The target is a glutaredoxin domain-containing protein from Mesangiospermae.

Target sequence: MCKAKSINKTYCGYCQRVKHLLTQLGVSYKVVKLDKEGDGAVVQSALADWTGLTTVPNVFIGGNHIGGCDSVTEKHQAGQLVPLLRSARAVET

Starting nanobody, numbered sequentially along the chain: EVQLVESGGGVVQPGGSLRLSCVASRIDFSRRIMAWYRQTPGNQRDWLATISNKDDTAYADSVKGRFTVSRDNAKNTVYLQMNSLRPEDTALYYCRDRIFDYWGQGTLVTVSS

Co-folded model of the target and the binder:
Amino acid sequence: MCKAKSINKTYCGYCQRVKHLLTQLGVSYKVVKLDKEGDGAVVQSALADWTGLTTVPNVFIGGNHIGGCDSVTEKHQAGQLVPLLRSARAVET
Amino acid sequence: EVQLVESGGGVVQPGGSLRLSCVASRIDFSRRIMAWYRQTPGNQRDWLATISNKDDTAYADSVKGRFTVSRDNAKNTVYLQMNSLRPEDTALYYCRDRIFDYWGQGTLVTVSS
Repeated sequence: MCKAKSINKTYCGYCQRVKHLLTQLGVSYKVVKLDKEGDGAVVQSALADWTGLTTVPNVFIGGNHIGGCDSVTEKHQAGQLVPLLRSARAVET
Repeated sequence: EVQLVESGGGVVQPGGSLRLSCVASRIDFSRRIMAWYRQTPGNQRDWLATISNKDDTAYADSVKGRFTVSRDNAKNTVYLQMNSLRPEDTALYYCRDRIFDYWGQGTLVTVSS
């Protein structure tokens, strides 16, 4: 089960903000850089259709779709992000 | 619990064909992005092919034109049709739920004369 995953592109400033936040929180997370993946266009199109989010970053925690930079930031400021991260780790032990 | 089970591997002569199957359970398969990888001993898993929920496909250059990925949502199954097989295609073949990182245990393909 994935702990946390961010679907990014290499040249994305919002993706860097999300990475900085997760790194500051000490989270072990995986980054998928769509512009570096052979299936990147196919994956991006499918995620846009499935989630309604057409932009990067596109963040998943514990298999749940969280959203982009604004959504992650809002959850953190509301005190909701860290509990989600902890729950993903507790499910994985 | 999500399960992905590959089958269809075996021994085949160079130039031959095999069709691999991967049956998924306990997921909403019709919405999933599925992919095939292979691995030889001592190496990382190599991406081969991806098929989206909309049947869009992508292939690694090494298999383009020889391998075809397809899916049957009624059977919760993704397929890899492998043609013109070469000894270099000998590997353990895995299917993957691309976003949620569920993997099968693999099916072995051996291409030898």

Every structure and every effect on binding described here is computed, not measured.

The first mutant is F100→I, in the binder's CDR3, where the phenylalanine rests against target W50 and G63. Predicted affinity is essentially unchanged, so the starting design remains the parent sequence, the one that receives the next edits. Isoleucine keeps G63 but loses W50, while binder D101 settles against target K30, which may offset the loss.

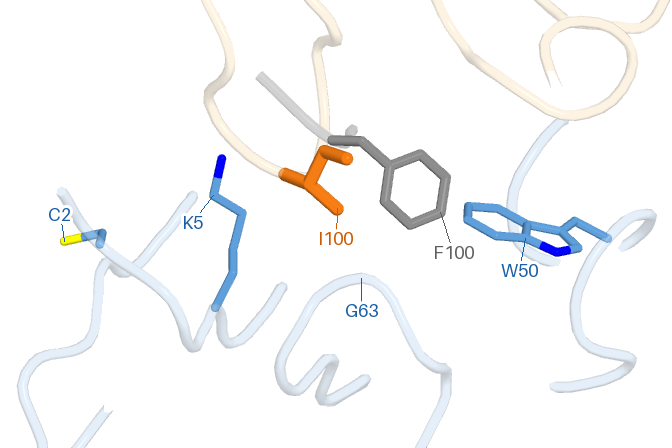
F100→I near target C2, K5, W50 and G63, with the old side chain in gray, the new one in orange and target residues in blue. Dashes in these pictures mark polar contacts in a single prediction; the text follows the consensus of the predictions, so the two can differ.

Next, I33→Y in CDR1 is paired with I99→V in CDR3. I33 lies against target helix residues V43 and A46, and I99 touches target L47 and makes a backbone hydrogen bond to K5. The pair is predicted to impair binding and is dropped. The mutant cannot be placed reliably on the target, so there are no contacts to show which edit is responsible.

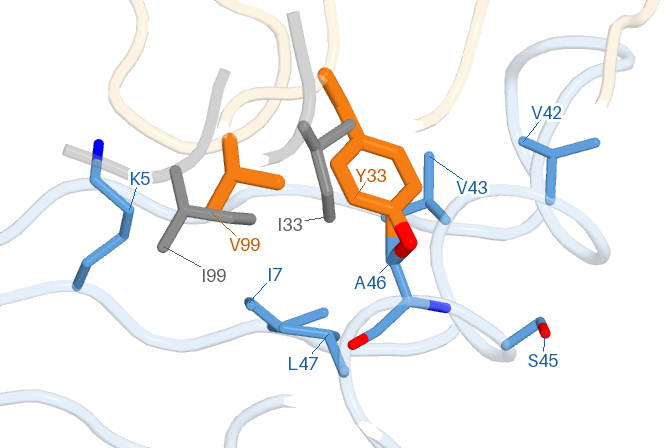
I33→Y and I99→V, with target K5, V43, A46 and L47 among the residues drawn.

T50→N changes a CDR2 threonine that sits against target D39 and hydrogen bonds to it. Predicted affinity decreases, and T50 stays. No dependable complex emerges, so it is only a guess that asparagine, though also polar, has an unsuitable reach or shape for that aspartate.

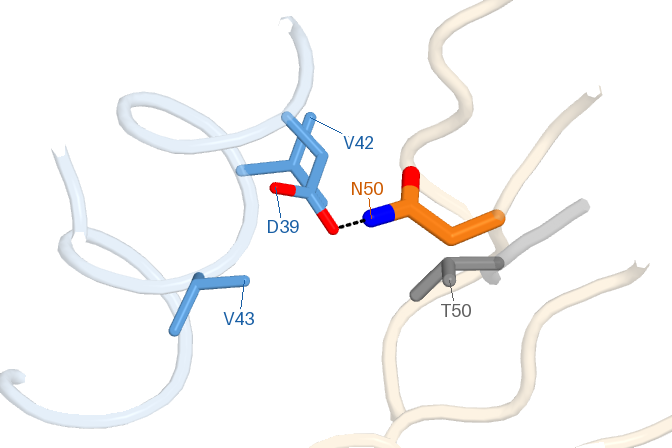
T50→N beside target D39, V42 and V43.

In CDR3, R98→M replaces an arginine that forms salt bridges with target E37 and D39. This mutant is a poorer predicted binder and is set aside. Its position on the target is uncertain too, but a neutral methionine cannot form salt bridges with that acidic loop, which is the likely cost.

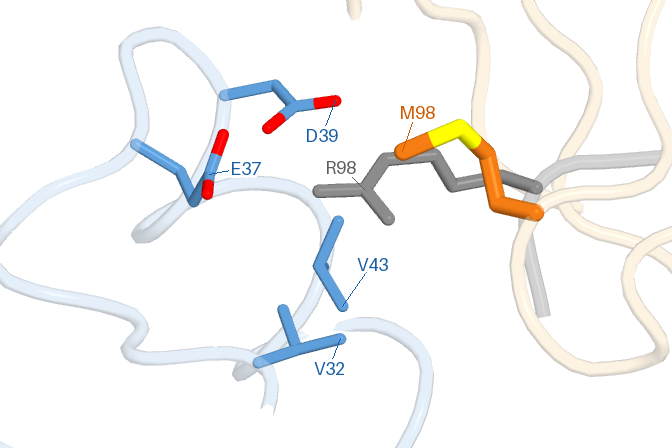
R98→M with target V32, E37, D39 and V43.

I33→V shortens the CDR1 side chain on target V43 and A46, and comes with D55→G at a CDR2 position that has no consistent target contact. Predicted binding holds level, and neither edit is kept. V33 only grazes A46 and G55 stays clear of the target, while binder R98 now leans on V43, perhaps making up for the smaller residue.

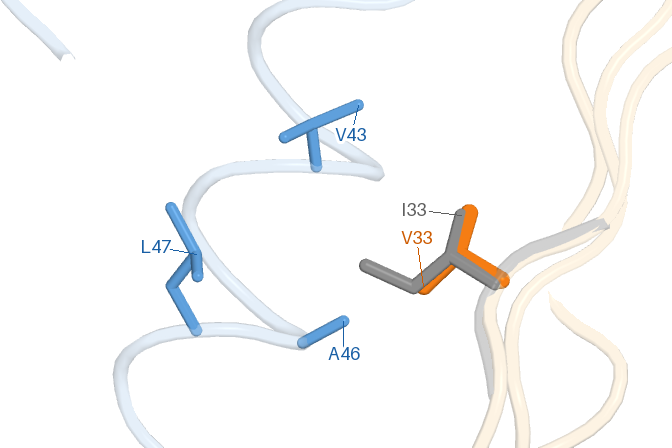
I33→V next to target V43, A46 and L47.

Y102→M swaps a CDR3 tyrosine that just brushes target M1. There is no real change in predicted affinity, so the parent sequence stands. Methionine makes the same glancing contact, suggesting that the ring contributes little here.

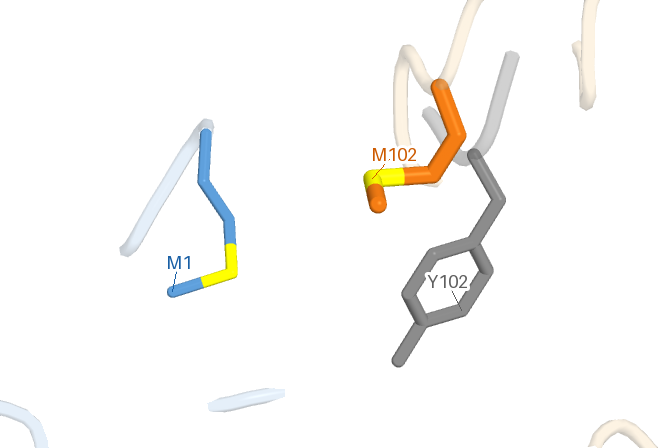
Y102→M beside target M1.

F100→L returns to the CDR3 phenylalanine on target W50 and G63. The edit is predicted to improve binding, and this mutant becomes the parent sequence. Leucine keeps both contacts and adds a backbone-to-backbone hydrogen bond with target C2. Binder I99 now reaches W50 as well, although binder D101 loses its salt bridge to target K30. Since isoleucine gives no such gain, shape probably matters: leucine branches farther from the backbone and may let both CDR3 residues fit against the tryptophan.

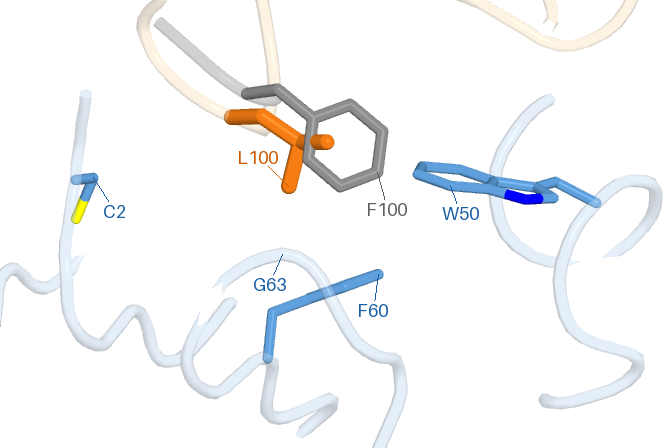
F100→L among target C2, W50, F60 and G63.

In CDR1, R31→K alters an arginine that lightly touches target W50. The mutant is about as good a predicted binder as the parent sequence and is not carried forward. Lysine keeps the charge and the faint contact, so the target presumably sees little difference.

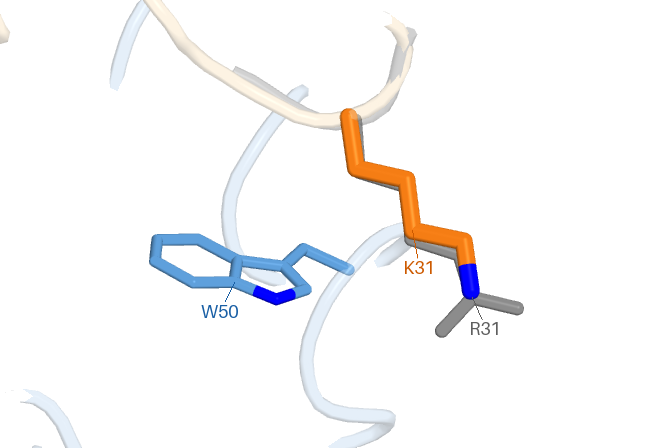
R31→K next to target W50.

D56→I and R96→K are made together. D56, in CDR2, lies against target V42, and R96, in CDR3, holds its positive charge near that of target K5. Predicted affinity increases, and both edits join the parent sequence. I56 only skims V42 and K96 has no lasting contact in this model, so added packing does not explain the gain. Removing an acid from beside a hydrophobic residue could help, as could easing repulsion with K5, though K96 turns up near K5 in later models. The two contributions cannot be separated.

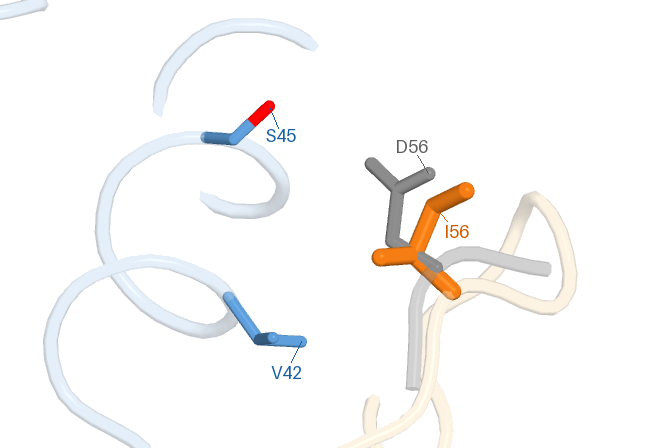
D56→I with target V42 and S45.

L100→F puts the phenylalanine back. At this point the leucine contacts target W50, F60 and G63 and has its backbone hydrogen bond to C2. The reversal is predicted to impair binding, so leucine stays. The ring reaches W50, F60 and G63 too, but the C2 bond disappears and binder I99 comes off W50, while binder I33 gains target V43. This supports the idea that leucine helps partly by accommodating its neighbor.

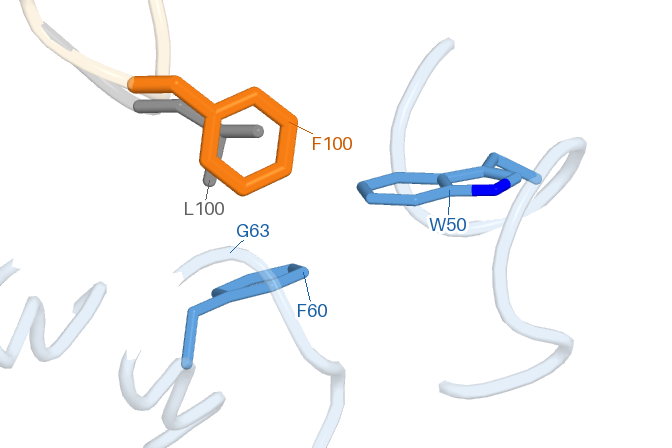
L100→F against target W50, F60 and G63.

The next mutant has two CDR2 edits, N53→M and D55→E. N53 is in marginal contact with target A46 and D49, and D55 has no regular partner. The result is a better predicted binder, which takes over as the parent sequence. M53 rests on A46, while E55 still makes no steady contact. A flexible nonpolar chain covering a helix alanine is a plausible reason, but neither edit is tested alone.

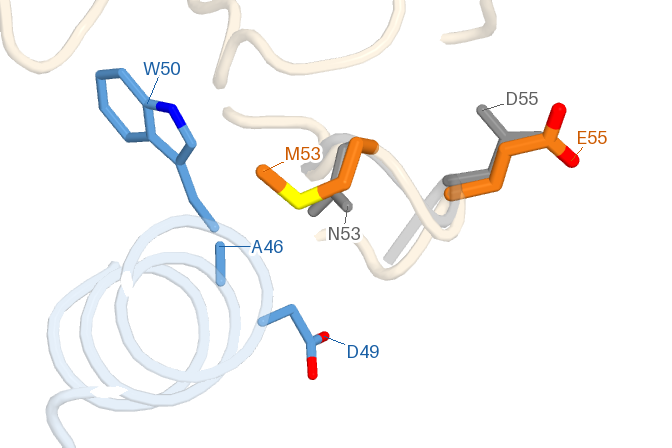
N53→M and D55→E near target A46, D49 and W50.

I56→V trims the CDR2 residue that skims target V42, and is combined with L100→F at the leucine on target W50, F60 and G63. Predicted affinity decreases sharply, and both are discarded. V56 skims V42 as before and F100 keeps the leucine's partners, but again binder I99 loses W50 as binder I33 gains V43. Phenylalanine is already unfavorable alone and probably explains part of the drop; the contacts do not explain why it is larger here.

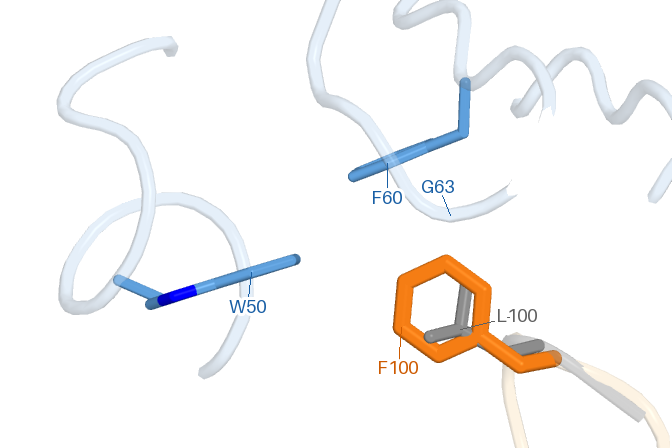
L100→F, from the mutant that also has I56→V, with target W50, F60 and G63.

A58→V enlarges a CDR2 alanine that sits on target D39, while L100→N puts an amide in place of the leucine on target W50, F60 and G63. This is a far poorer predicted binder, and the parent sequence is unchanged. V58 keeps D39 and adds target V42, but N100 only brushes K5 and G63, and binder I99 loses W50. Binder K96 and R98 are no longer near the like charge of K5, yet losing the hydrophobic contacts seems to outweigh that relief. A cost from V58 cannot be excluded.

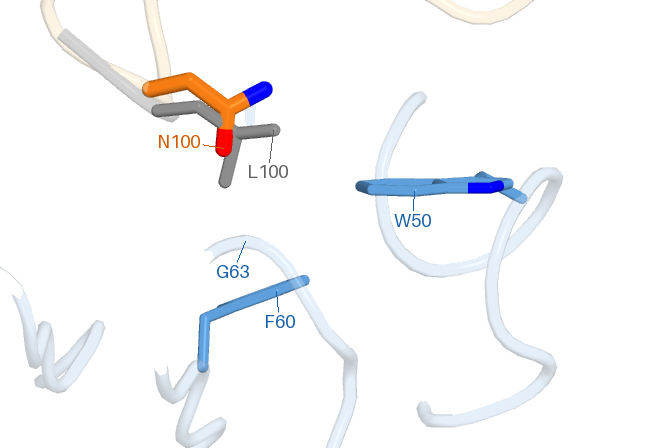
L100→N with target W50, F60 and G63.

K54→N is tried with Y102→Q. K54, in CDR2, lies along target D49 and forms a salt bridge with it, while Y102 by now has no stable contact. Together they are predicted to impair binding and are not kept. N54 hydrogen bonds to D49, Q102 grazes target M1, and binder L100 slips off target W50 and F60. Trading a charge pair for a neutral hydrogen bond may be the cost, although Q102 could also be unsettling CDR3.

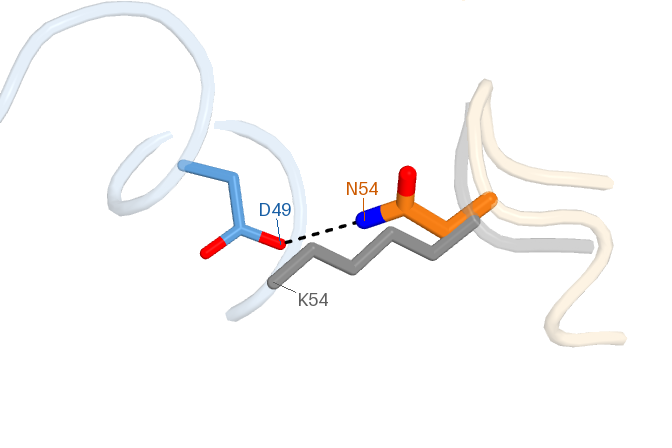
K54→N beside target D49.

L100→T and Y102→S place small hydroxyl side chains in CDR3, replacing the leucine on target W50, F60 and G63 and the unengaged tyrosine. The decrease in predicted affinity is large, so neither is adopted. T100 makes only faint contact with target C2 and G63, S102 finds no partner, and binder I99 loses target L47. As with asparagine, a small polar residue at 100 probably fails to cover the aromatic patch, though the serine may share the blame.

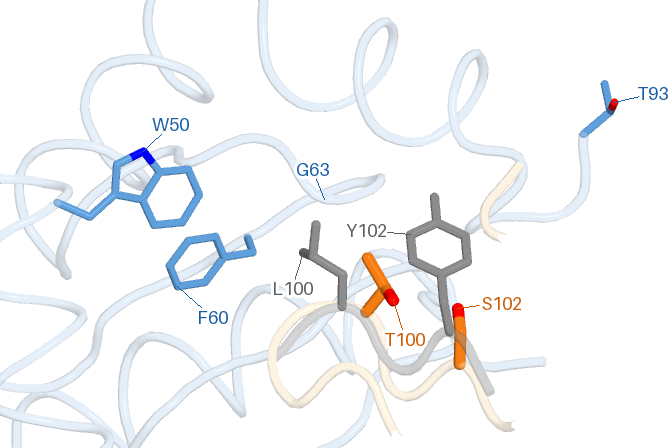
L100→T and Y102→S with target W50, F60, G63 and T93.

R31→F and R32→M remove neighboring charges from CDR1. In the current parent sequence, R31 rests on target W50 and hydrogen bonds to its backbone, while R32 just reaches the same residue. Predicted binding is about the same, and the arginines stay. F31 lies on W50 without the hydrogen bond, M32 makes no steady contact, and binder R98 is no longer close to target K5. Small gains and losses may simply cancel.

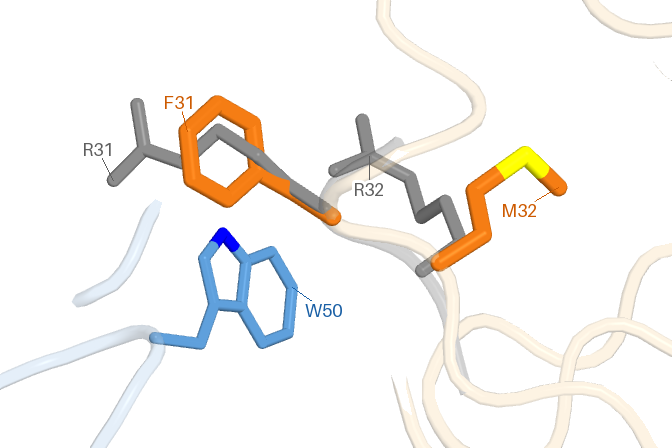
R31→F and R32→M next to target W50.

R98→Y replaces the CDR3 arginine that pairs with target E37 and D39 while also sitting near the positive K5. It is predicted to impair binding severely and is rejected. Tyrosine makes a backbone hydrogen bond to K5 and touches target V43, and binder I56 closes on V42, but the salt bridges are gone and binder L100 leaves target W50 and F60. Taken with the methionine mutant, this points to a need for positive charge at 98.

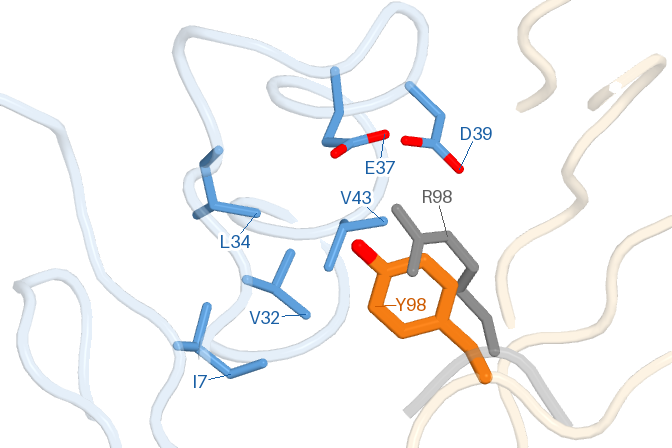
R98→Y among target I7, V32, L34, E37, D39 and V43.

R31→I changes the CDR1 arginine on target W50, and I99→L changes the CDR3 isoleucine that contacts target L47, W50 and F60 and makes a backbone hydrogen bond to K5. The mutant is a much poorer predicted binder and is not taken forward. I31 still touches W50, without the arginine's hydrogen bond. L99 keeps the K5 bond but loses its hydrophobic contacts, and binder L100 comes off W50. Because position 31 tolerates other replacements, the altered branching at 99 is the likelier cause, though it is not isolated.

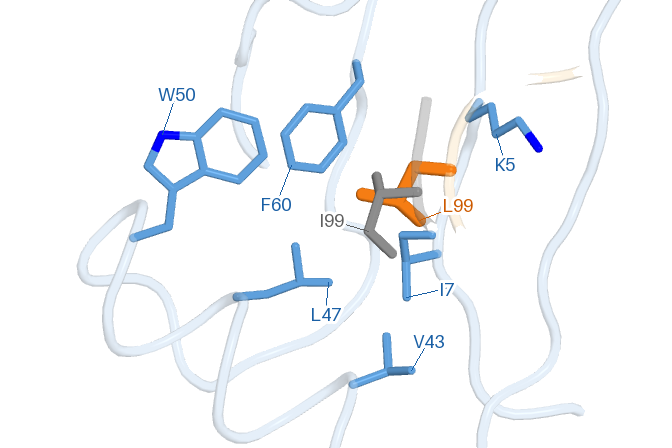
I99→L with target K5, I7, V43, L47, W50 and F60.

The best design overall carries F100→L, D56→I, R96→K, N53→M and D55→E. It is a far better predicted binder than the starting nanobody, and its interface is modelled with moderate confidence.

Final sequence: EVQLVESGGGVVQPGGSLRLSCVASRIDFSRRIMAWYRQTPGNQRDWLATISMKEITAYADSVKGRFTVSRDNAKNTVYLQMNSLRPEDTALYYCKDRILDYWGQGTLVTVSS

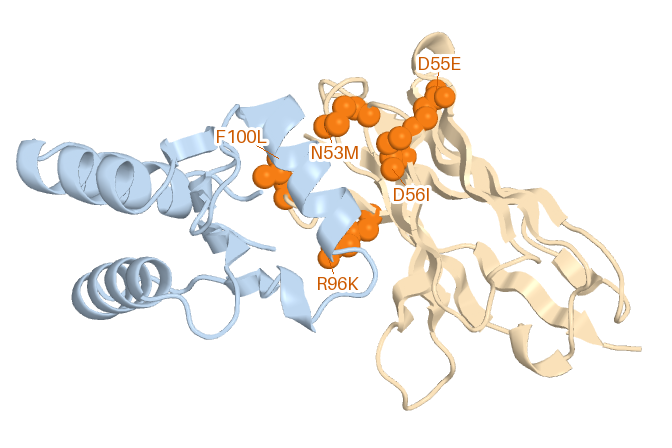
The whole final complex, with the target in pale blue, the binder in pale orange and the side chains that differ from the start as orange spheres.

For this target, the predictions favor a CDR3 that serves both a hydrophobic patch and an acidic loop. Binder I99 and L100 together cover target L47, W50, F60 and G63, and their exact shapes appear to count: leucine is the best residue tried at 100, and both mutants that alter I99 lose predicted affinity. At the acidic loop, binder R98 pairs with target E37 and D39, and binder T50 hydrogen bonds to D39, with binder W47 and A58 packed alongside.

Along the target helix, the favored design has nonpolar side chains at binder 33, 53 and 56 and a lysine at 54 facing target D49, though that evidence comes from paired edits. Binder D101 pairs with target K5 but is never varied. Binder positions 31, 32, 55 and 102 look more tolerant, each accepting at least one replacement without a predicted loss.

The predictions argue against neutral residues at binder 98, asparagine at 50, and phenylalanine or small polar residues at 100. They also call for care with conservative-looking swaps at 99 and 100, where each side chain seems to affect how well its neighbor fits the target.